# Recognizing a Helical Surface on a LuxR-Type Protein

An arginine projects from a helix near the target's amino terminus, offering a partner three things: a positive charge, hydrogen-bond donors and an aliphatic stem to lean against. Beside it lies a leucine-rich patch bordered by further charged residues. The target is a Pseudomonas HTH LuxR-type domain-containing protein, and the binder is a helical miniprotein of 86 residues.

Target sequence: MMPATEGKQRCLQAVTRIVPASSAVLYQVNQQLEAHHYELLTMTPQVHQCYLDVYREFDPLRPICCHELGLAVVPLSVAATRQEAHRSRRYATFLDTYSICDVIEILTYQAGRPAFGISLLRTRALGAFTAEEIERLTGLQSLLELTLPLAFIHEPCETARLTSLTPREQDIALALKDGLSNKALARHLDMGLPTVKTHLNNLYRKFNVTNRTELIRHLFL

Starting binder: MSDEELVEVIIEMAEFRVEKLEMILDKVKKGGISPKFYKVLAKLRKARDFLRKLRKEVDKEYYDEVDEILKENDELIKEIEEEIKR

In silico complex, binder last:
Amino acid sequence: MMPATEGKQRCLQAVTRIVPASSAVLYQVNQQLEAHHYELLTMTPQVHQCYLDVYREFDPLRPICCHELGLAVVPLSVAATRQEAHRSRRYATFLDTYSICDVIEILTYQAGRPAFGISLLRTRALGAFTAEEIERLTGLQSLLELTLPLAFIHEPCETARLTSLTPREQDIALALKDGLSNKALARHLDMGLPTVKTHLNNLYRKFNVTNRTELIRHLFL
Amino acid sequence: MSDEELVEVIIEMAEFRVEKLEMILDKVKKGGISPKFYKVLAKLRKARDFLRKLRKEVDKEYYDEVDEILKENDELIKEIEEEIKR
Repeated sequence: MMPATEGKQRCLQAVTRIVPASSAVLYQVNQQLEAHHYELLTMTPQVHQCYLDVYREFDPLRPICCHELGLAVVPLSVAATRQEAHRSRRYATFLDTYSICDVIEILTYQAGRPAFGISLLRTRALGAFTAEEIERLTGLQSLLELTLPLAFIHEPCETARLTSLTPREQDIALALKDGLSNKALARHLDMGLPTVKTHLNNLYRKFNVTNRTELIRHLFL
Repeated sequence: MSDEELVEVIIEMAEFRVEKLEMILDKVKKGGISPKFYKVLAKLRKARDFLRKLRKEVDKEYYDEVDEILKENDELIKEIEEEIKR
């Protein structure tokens, strides 16, 4: 099991290992389509704070802008043409200040809404993202969207609600929050898959919920 | 990030996928939401193509692990294709 912050860093490191970037950012998206809970890779906090204080409103790749485009992998060149030229020039000032020549946004969707996103940023040392790299990111986005559990992105477990559980039940609940599959739970707990399903059903009854997602929400949200 | 660390992240991602897809399939069987099936199928095919390319890029000692992920992905694709035809 990994803490959520370490998991976010490993995710960013894996993505940038697959398609190199000069810096990267992972963020969560709230119901107002606003990014929050930023995790930075290689980008300094000072650069990020400048973005937040001065340039965020001009960013054509904000979650609401990308959502309106209906794209999950959005190159800067596409997004920049969809807002007023004045706004794109203001954002270009930010990019030029920090020698950023290209950006691509990767959004994942849960229940039809953006849930988290990744920005990949390149200086001229790496150059612009190529069509082949964009296709590679589209495949990676598809894996991320189908694969990443809510627990992988969210903060570490808040354990107050777990005190009513036995130690075994706590182990199961924490593994569910961290997004382990039933198969992975079976391996982790050294038990058969049918036994794992029995324990899960017992937990569902105990908390008057019908599925894993409801249980996770009840215990951790 | 080393090849070992990358493969570990991908394996962890793939293991979480099985549970999520089982829930999706249960909802569709109950509600018959065929447009969502096509979107899931398209995503599974794109993920499969990505995983096939990744296999070529990692050390041979990880082939069995990536191949197991691909097999599970293909089984899910087949199951969804069969549900669409019914």

All structures and binding outcomes here are computed rather than measured. Each step makes one or more swaps in the reference, the best binder so far.

At the outset, binder helix 1 runs past target Arg10, Ala14 and Arg17, while helix 2 sets binder Phe50 among target Ile18, Gly139, Leu140 and Leu143.

## Step 1: E5Q+F50Y

Variant E5Q+F50Y has far lower predicted affinity than the reference and is set aside. Binder Glu5 only grazes target Arg10, whereas binder Phe50 sits in the nonpolar patch. Tyrosine adds a hydroxyl that may find neither room nor a partner there. The variant cannot be placed reliably on the target, however, and the two swaps are not separated.

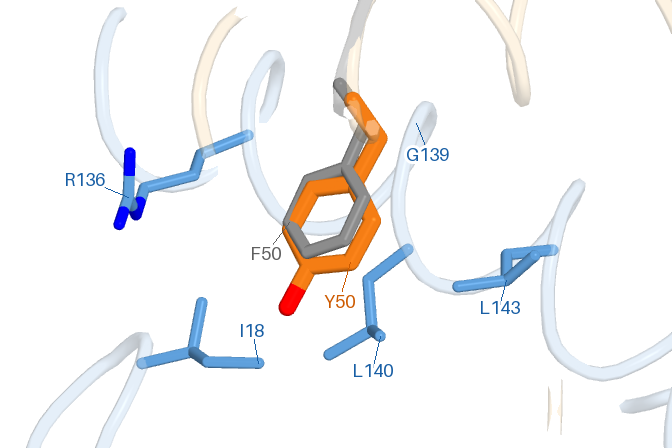
F50Y overlaid on the reference pose near target Ile18, Gly139, Leu140 and Leu143, with the old side chain gray, the new one orange and target residues blue. Each close-up shows one of several predicted models, with close polar atoms joined by dashes; the text follows the consensus of the predictions, so the two can differ.

## Step 2: I10V+K53E

As a result of I10V+K53E, predicted affinity decreases, and the reference stands. Binder Ile10 rests against target Leu143, and binder Lys53 just reaches target Arg136. Valine is one carbon smaller and may loosen the packing, while glutamate reverses a charge at the rim. With no dependable model of the new complex, either could be responsible.

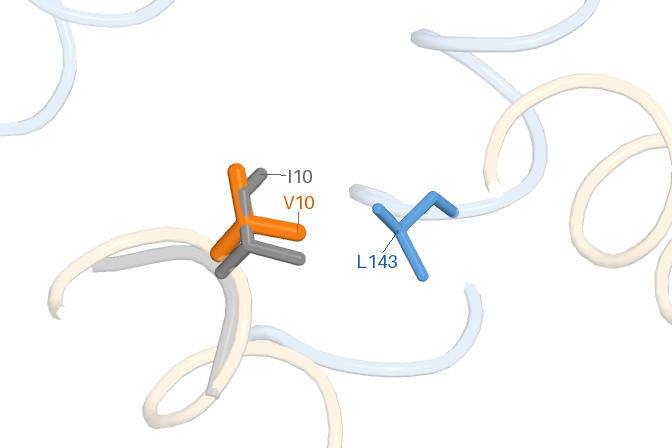
I10V overlaid on the reference pose beside target Leu143.

## Step 3: E19D

E19D in the binder is expected to lower affinity for the target and is not kept. Binder Glu19, on helix 1, lies against target Ser181 and forms a salt bridge with target Arg212. Aspartate retains the charge but is one methylene shorter, which suggests that reach matters, although the variant's position is uncertain.

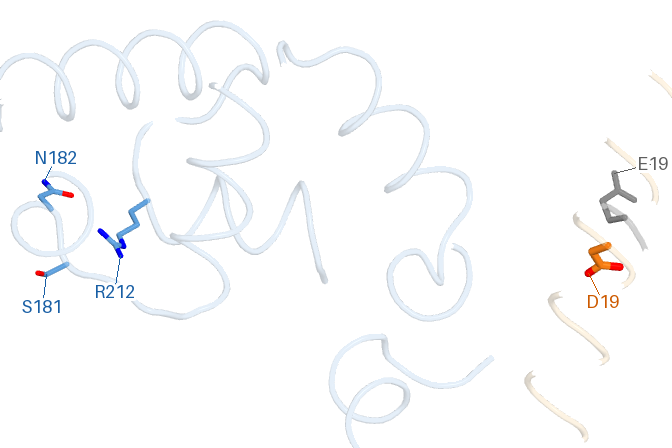
E19D with target Ser181, Asn182 and Arg212.

## Step 4: V40E+L54F

The next swaps are V40E+L54F: predicted binding improves greatly, and the variant becomes the reference. Neither original residue, both on helix 2, touches the target consistently, and neither does the new Glu40. Binder Phe54, however, reaches target Ile18, plausibly extending the nonpolar surface one helical turn beyond binder Phe50.

Elsewhere, binder Ile10 shifts from target Leu143 to Ile18, and the binder's Ser2 backbone and Glu15 gain hydrogen bonds to target Arg17 and Ser181, respectively. Binder Arg17 loses touch with target Thr147, and binder Lys43 loses its hydrogen bond to target Gln141. The new ring is an attractive explanation, but the gain belongs to the pair.

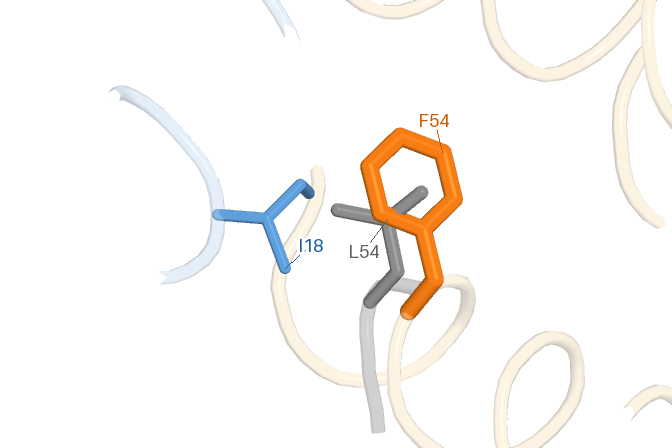
L54F beside target Ile18.

## Step 5: E5Y+F16W

For E5Y+F16W, the computed verdict on binding is strongly unfavorable, and both are discarded. Binder Glu5 is marginal, but Phe16 on the same helix nestles among target Leu146, Thr147, Leu150, Leu180, Ser181 and Arg212. That enclosure may fit a phenyl ring better than a bulkier indole. No trustworthy arrangement emerges to test this, and binder Tyr5 may contribute.

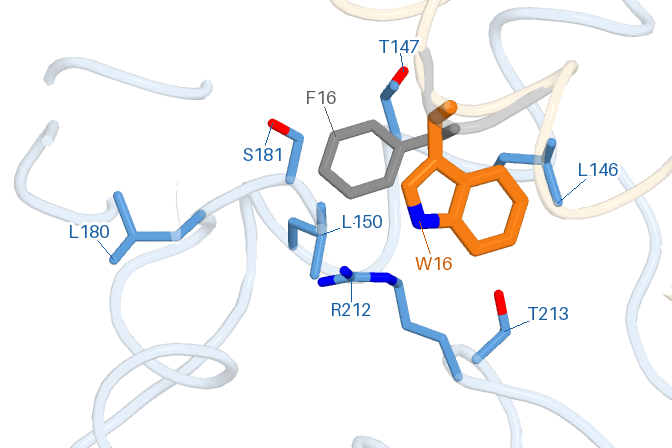
F16W overlaid on the reference pose among target Leu146, Thr147, Leu150, Leu180, Ser181 and Arg212.

## Step 6: E22F

Variant E22F has predicted affinity similar to that of the reference, which stays in place. Binder Glu22, on helix 1, pairs with target Lys197, whereas phenylalanine finds no lasting partner. Binder Glu15 and Phe16 also lose contacts around target Ser181, while binder Lys53 gains a salt bridge to target Glu135 and binder Arg17 a hydrogen bond to the target Ser142 backbone. These changes may offset one another.

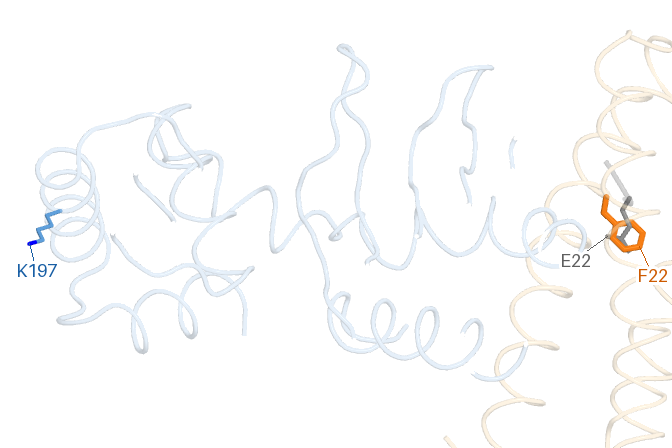
E22F beside target Lys197.

## Step 7: A47G

As a result of A47G, modelled affinity increases, and the swap is carried forward. Binder Ala47, on helix 2, presses against target Leu143; glycine only skims target Gly139, Ser142 and Leu143. Binder Ile10 also loses its contact with target Ile18. Removing a methyl group might let the helices settle together more comfortably, but the contacts do not explain the gain.

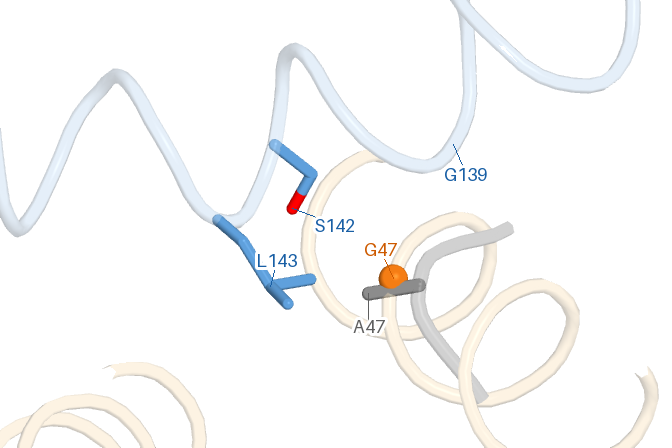
A47G facing target Gly139, Ser142 and Leu143.

## Step 8: M1G+E22D

M1G+E22D is expected to lower affinity, so the reference is retained. Binder Met1, in the terminal loop, lies across target Arg10, Gln13, Ala14 and Arg17, and its backbone hydrogen-bonds to the last of these. Glycine maintains none of this. Binder Asp22 falls short of the salt bridge to target Lys197, and binder Phe16 leaves target Leu180. Because losing that bridge is tolerated in step 6, the missing methionine is the likelier cause, though it is not tested alone.

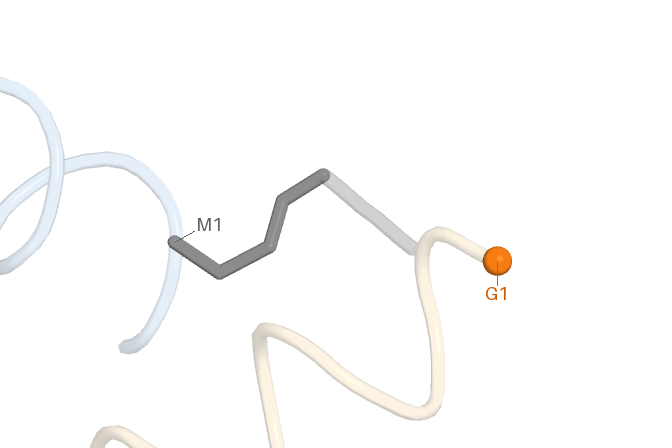
M1G with the earlier binder laid onto the new pose, where no target residue is near enough to draw.

## Step 9: F50L+F54H

Next comes F50L+F54H: predicted binding worsens sharply, and the pair is dropped. Both binder phenylalanines meet target Ile18, and Phe50 also covers target Gly139, Leu140 and Leu143. Leucine offers less surface and histidine is more polar, so the patch is probably covered less well. The variant has no well-defined binding mode to confirm this.

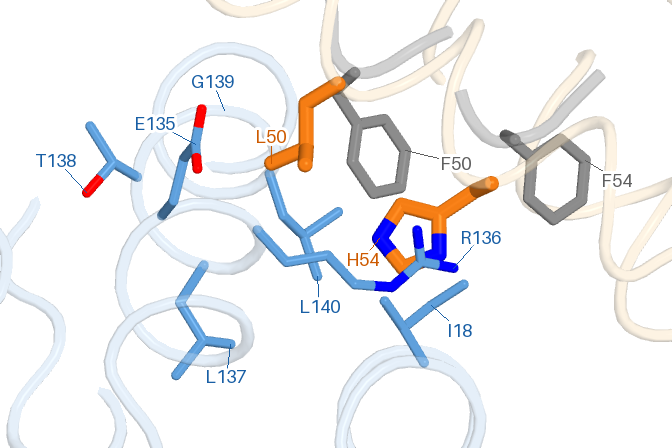
F50L+F54H overlaid on the reference pose near target Ile18 and Glu135 through Leu140.

## Step 10: S2N+D3L

For S2N+D3L, the predicted effect on binding is strongly unfavorable, and neither swap is kept. In the reference, target Arg17 is held by the backbone of binder Ser2 and the carboxylate of binder Asp3, at the start of helix 1. Leucine cannot supply that charge, and asparagine could alter the loop's shape. Both explanations are inferences, since the variant finds no convincing placement.

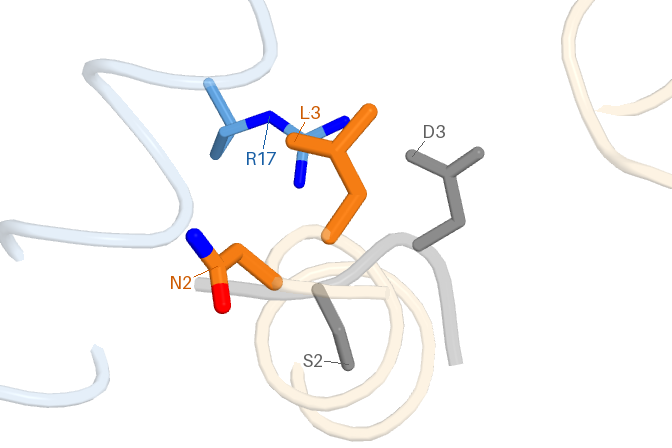
S2N+D3L overlaid on the reference pose beside target Arg17.

## Step 11: E12Q+K43E

Variant E12Q+K43E has far lower computed affinity, leaving the reference unchanged. Binder Glu12 on helix 1 pairs with target Arg10, and binder Lys43 on helix 2 with target Glu145. The swaps neutralize one charge and reverse the other, presumably costing both salt bridges and perhaps adding repulsion. The resulting geometry is unresolved.

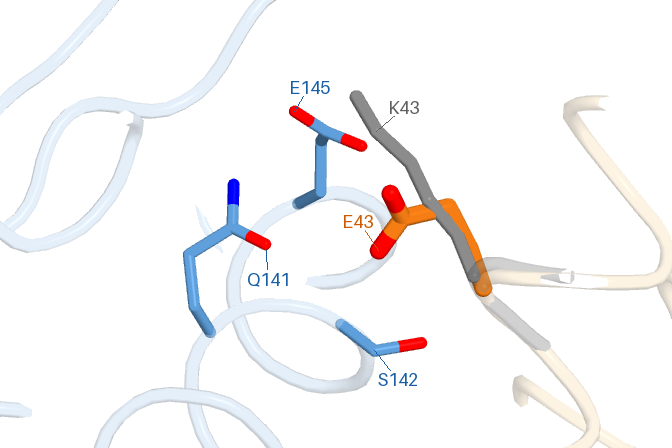
K43E overlaid on the reference pose near target Gln141, Ser142 and Glu145.

## Step 12: K46R+I69A

With K46R+I69A, predicted affinity holds, and the reference is not replaced. Binder Lys46, on helix 2, brushes target Thr138 and Gly139, and arginine makes fuller contact with Thr138. On helix 3, shortening binder Ile69 removes a glancing contact with target Lys183. Both positions appear peripheral, although opposing effects could cancel.

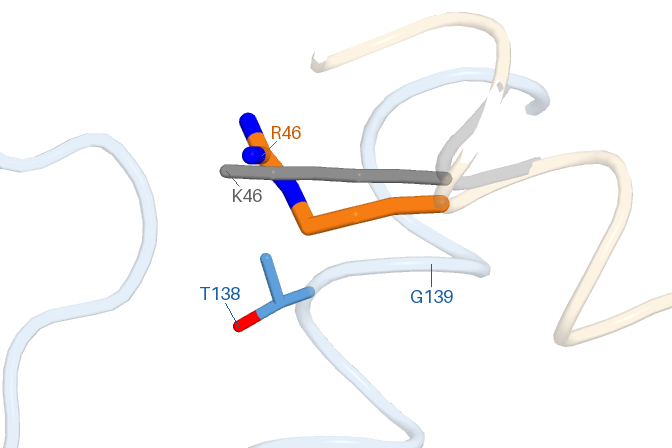
K46R beside target Thr138 and Gly139.

## Step 13: R17N+M23D

R17N+M23D, both in binder helix 1, is expected to raise affinity and gives a new reference. Binder Asn17 lies against target Leu143 and Leu146, as the arginine does before it. Binder Asp23 gives up the methionine's contact with target Asn211, and binder Lys20 leaves target Leu146. Removing a large charged group from beside two leucines may help, but no new contact accounts for the gain, and neither swap is isolated.

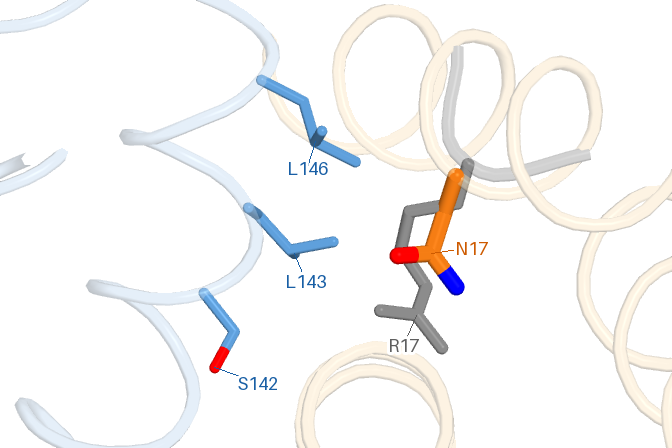
R17N near target Ser142, Leu143 and Leu146.

## Step 14: D3N+F16D

The swaps here are D3N+F16D: modelled binding worsens greatly, and they are set aside. The salt bridge from binder Asp3 to target Arg17 becomes a hydrogen bond from a neutral amide. Binder Phe16 leans on target Leu150, whereas Asp16 meets target Leu146 and hydrogen-bonds to Thr147; binder Asn17 loses target Leu146. The new hydrogen bonds apparently do not repay the loss of an ion pair and the placement of a carboxylate among leucines.

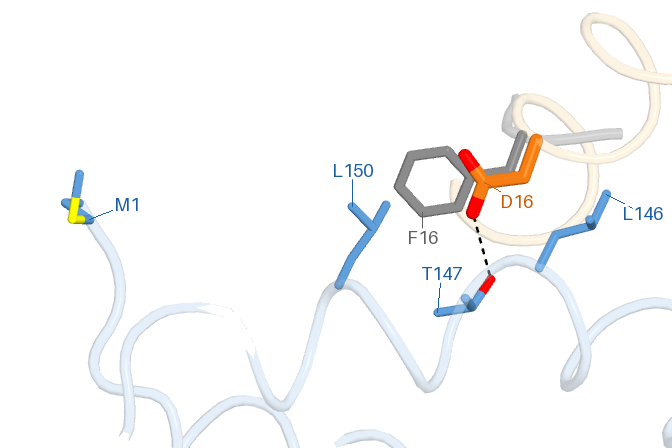
F16D with target Met1, Leu146, Thr147 and Leu150.

## Step 15: E12Q+K43M

For E12Q+K43M, the computed verdict on binding is strongly unfavorable, and the reference stands. The salt bridges to target Arg10 and Glu145 from these positions disappear. Binder Gln12 instead hydrogen-bonds to the target Gly179 backbone, binder Met43 makes a backbone hydrogen bond to target Ser142, and binder Asn17 loses target Leu146. As in step 11, charge pairing seems important, but E12Q occurs in both variants, so the share due to position 43 is unknown.

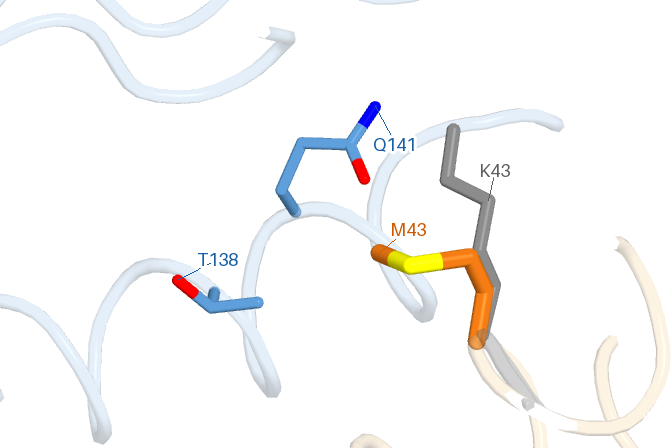
K43M with the earlier binder laid onto the new pose, near target Thr138 and Gln141.

## The resulting design: R17N+M23D+V40E+A47G+L54F

The best design is the reference from step 13, which is predicted to bind far better than the starting binder and has a confidently modelled interface.

Final binder: MSDEELVEVIIEMAEFNVEKLEDILDKVKKGGISPKFYKELAKLRKGRDFLRKFRKEVDKEYYDEVDEILKENDELIKEIEEEIKR

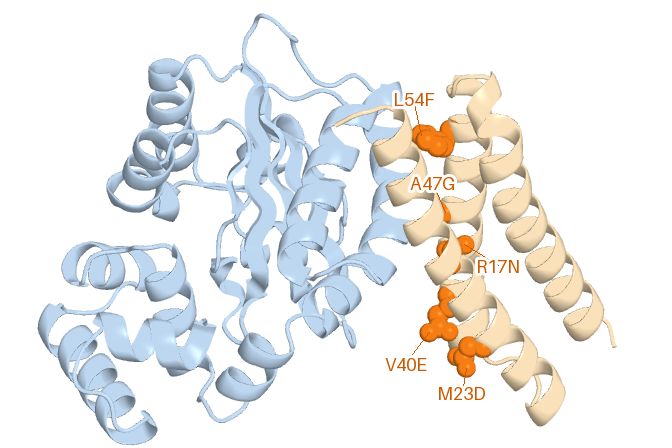
The whole final complex, with the target pale blue, the binder pale orange and the side chains changed by R17N+M23D+V40E+A47G+L54F as orange spheres.

## What this target wants from a binder

The predictions favor a closely fitted nonpolar center. Binder Phe50 covers the patch around target Ile18, Leu140 and Leu143, with binder Phe54 and Leu6 also meeting Ile18. Binder Met13 lies on target Leu143 and Thr147, and binder Phe16 on target Leu150. Near target Leu143, the binder does better with glycine than alanine at position 47, and accommodates a compact, neutral asparagine at 17.

Around this center, the predictions favor complementary charges. Binder Asp3 engages target Arg17, aided by the binder's Met1 and Ser2 backbone. Binder Glu5, Glu8 and Glu12 gather around target Arg10, while binder Lys43, Lys53 and Glu57 pair with target Glu145, Glu135 and Arg136, respectively.

The models disfavor resizing the interface phenylalanines or making them polar, removing the charges at binder positions 3, 12 and 43, and shortening binder Met1, Ile10 or Glu19. Of these cautions, only the one for Glu19 rests on a single swap; the others are inferred from pairs.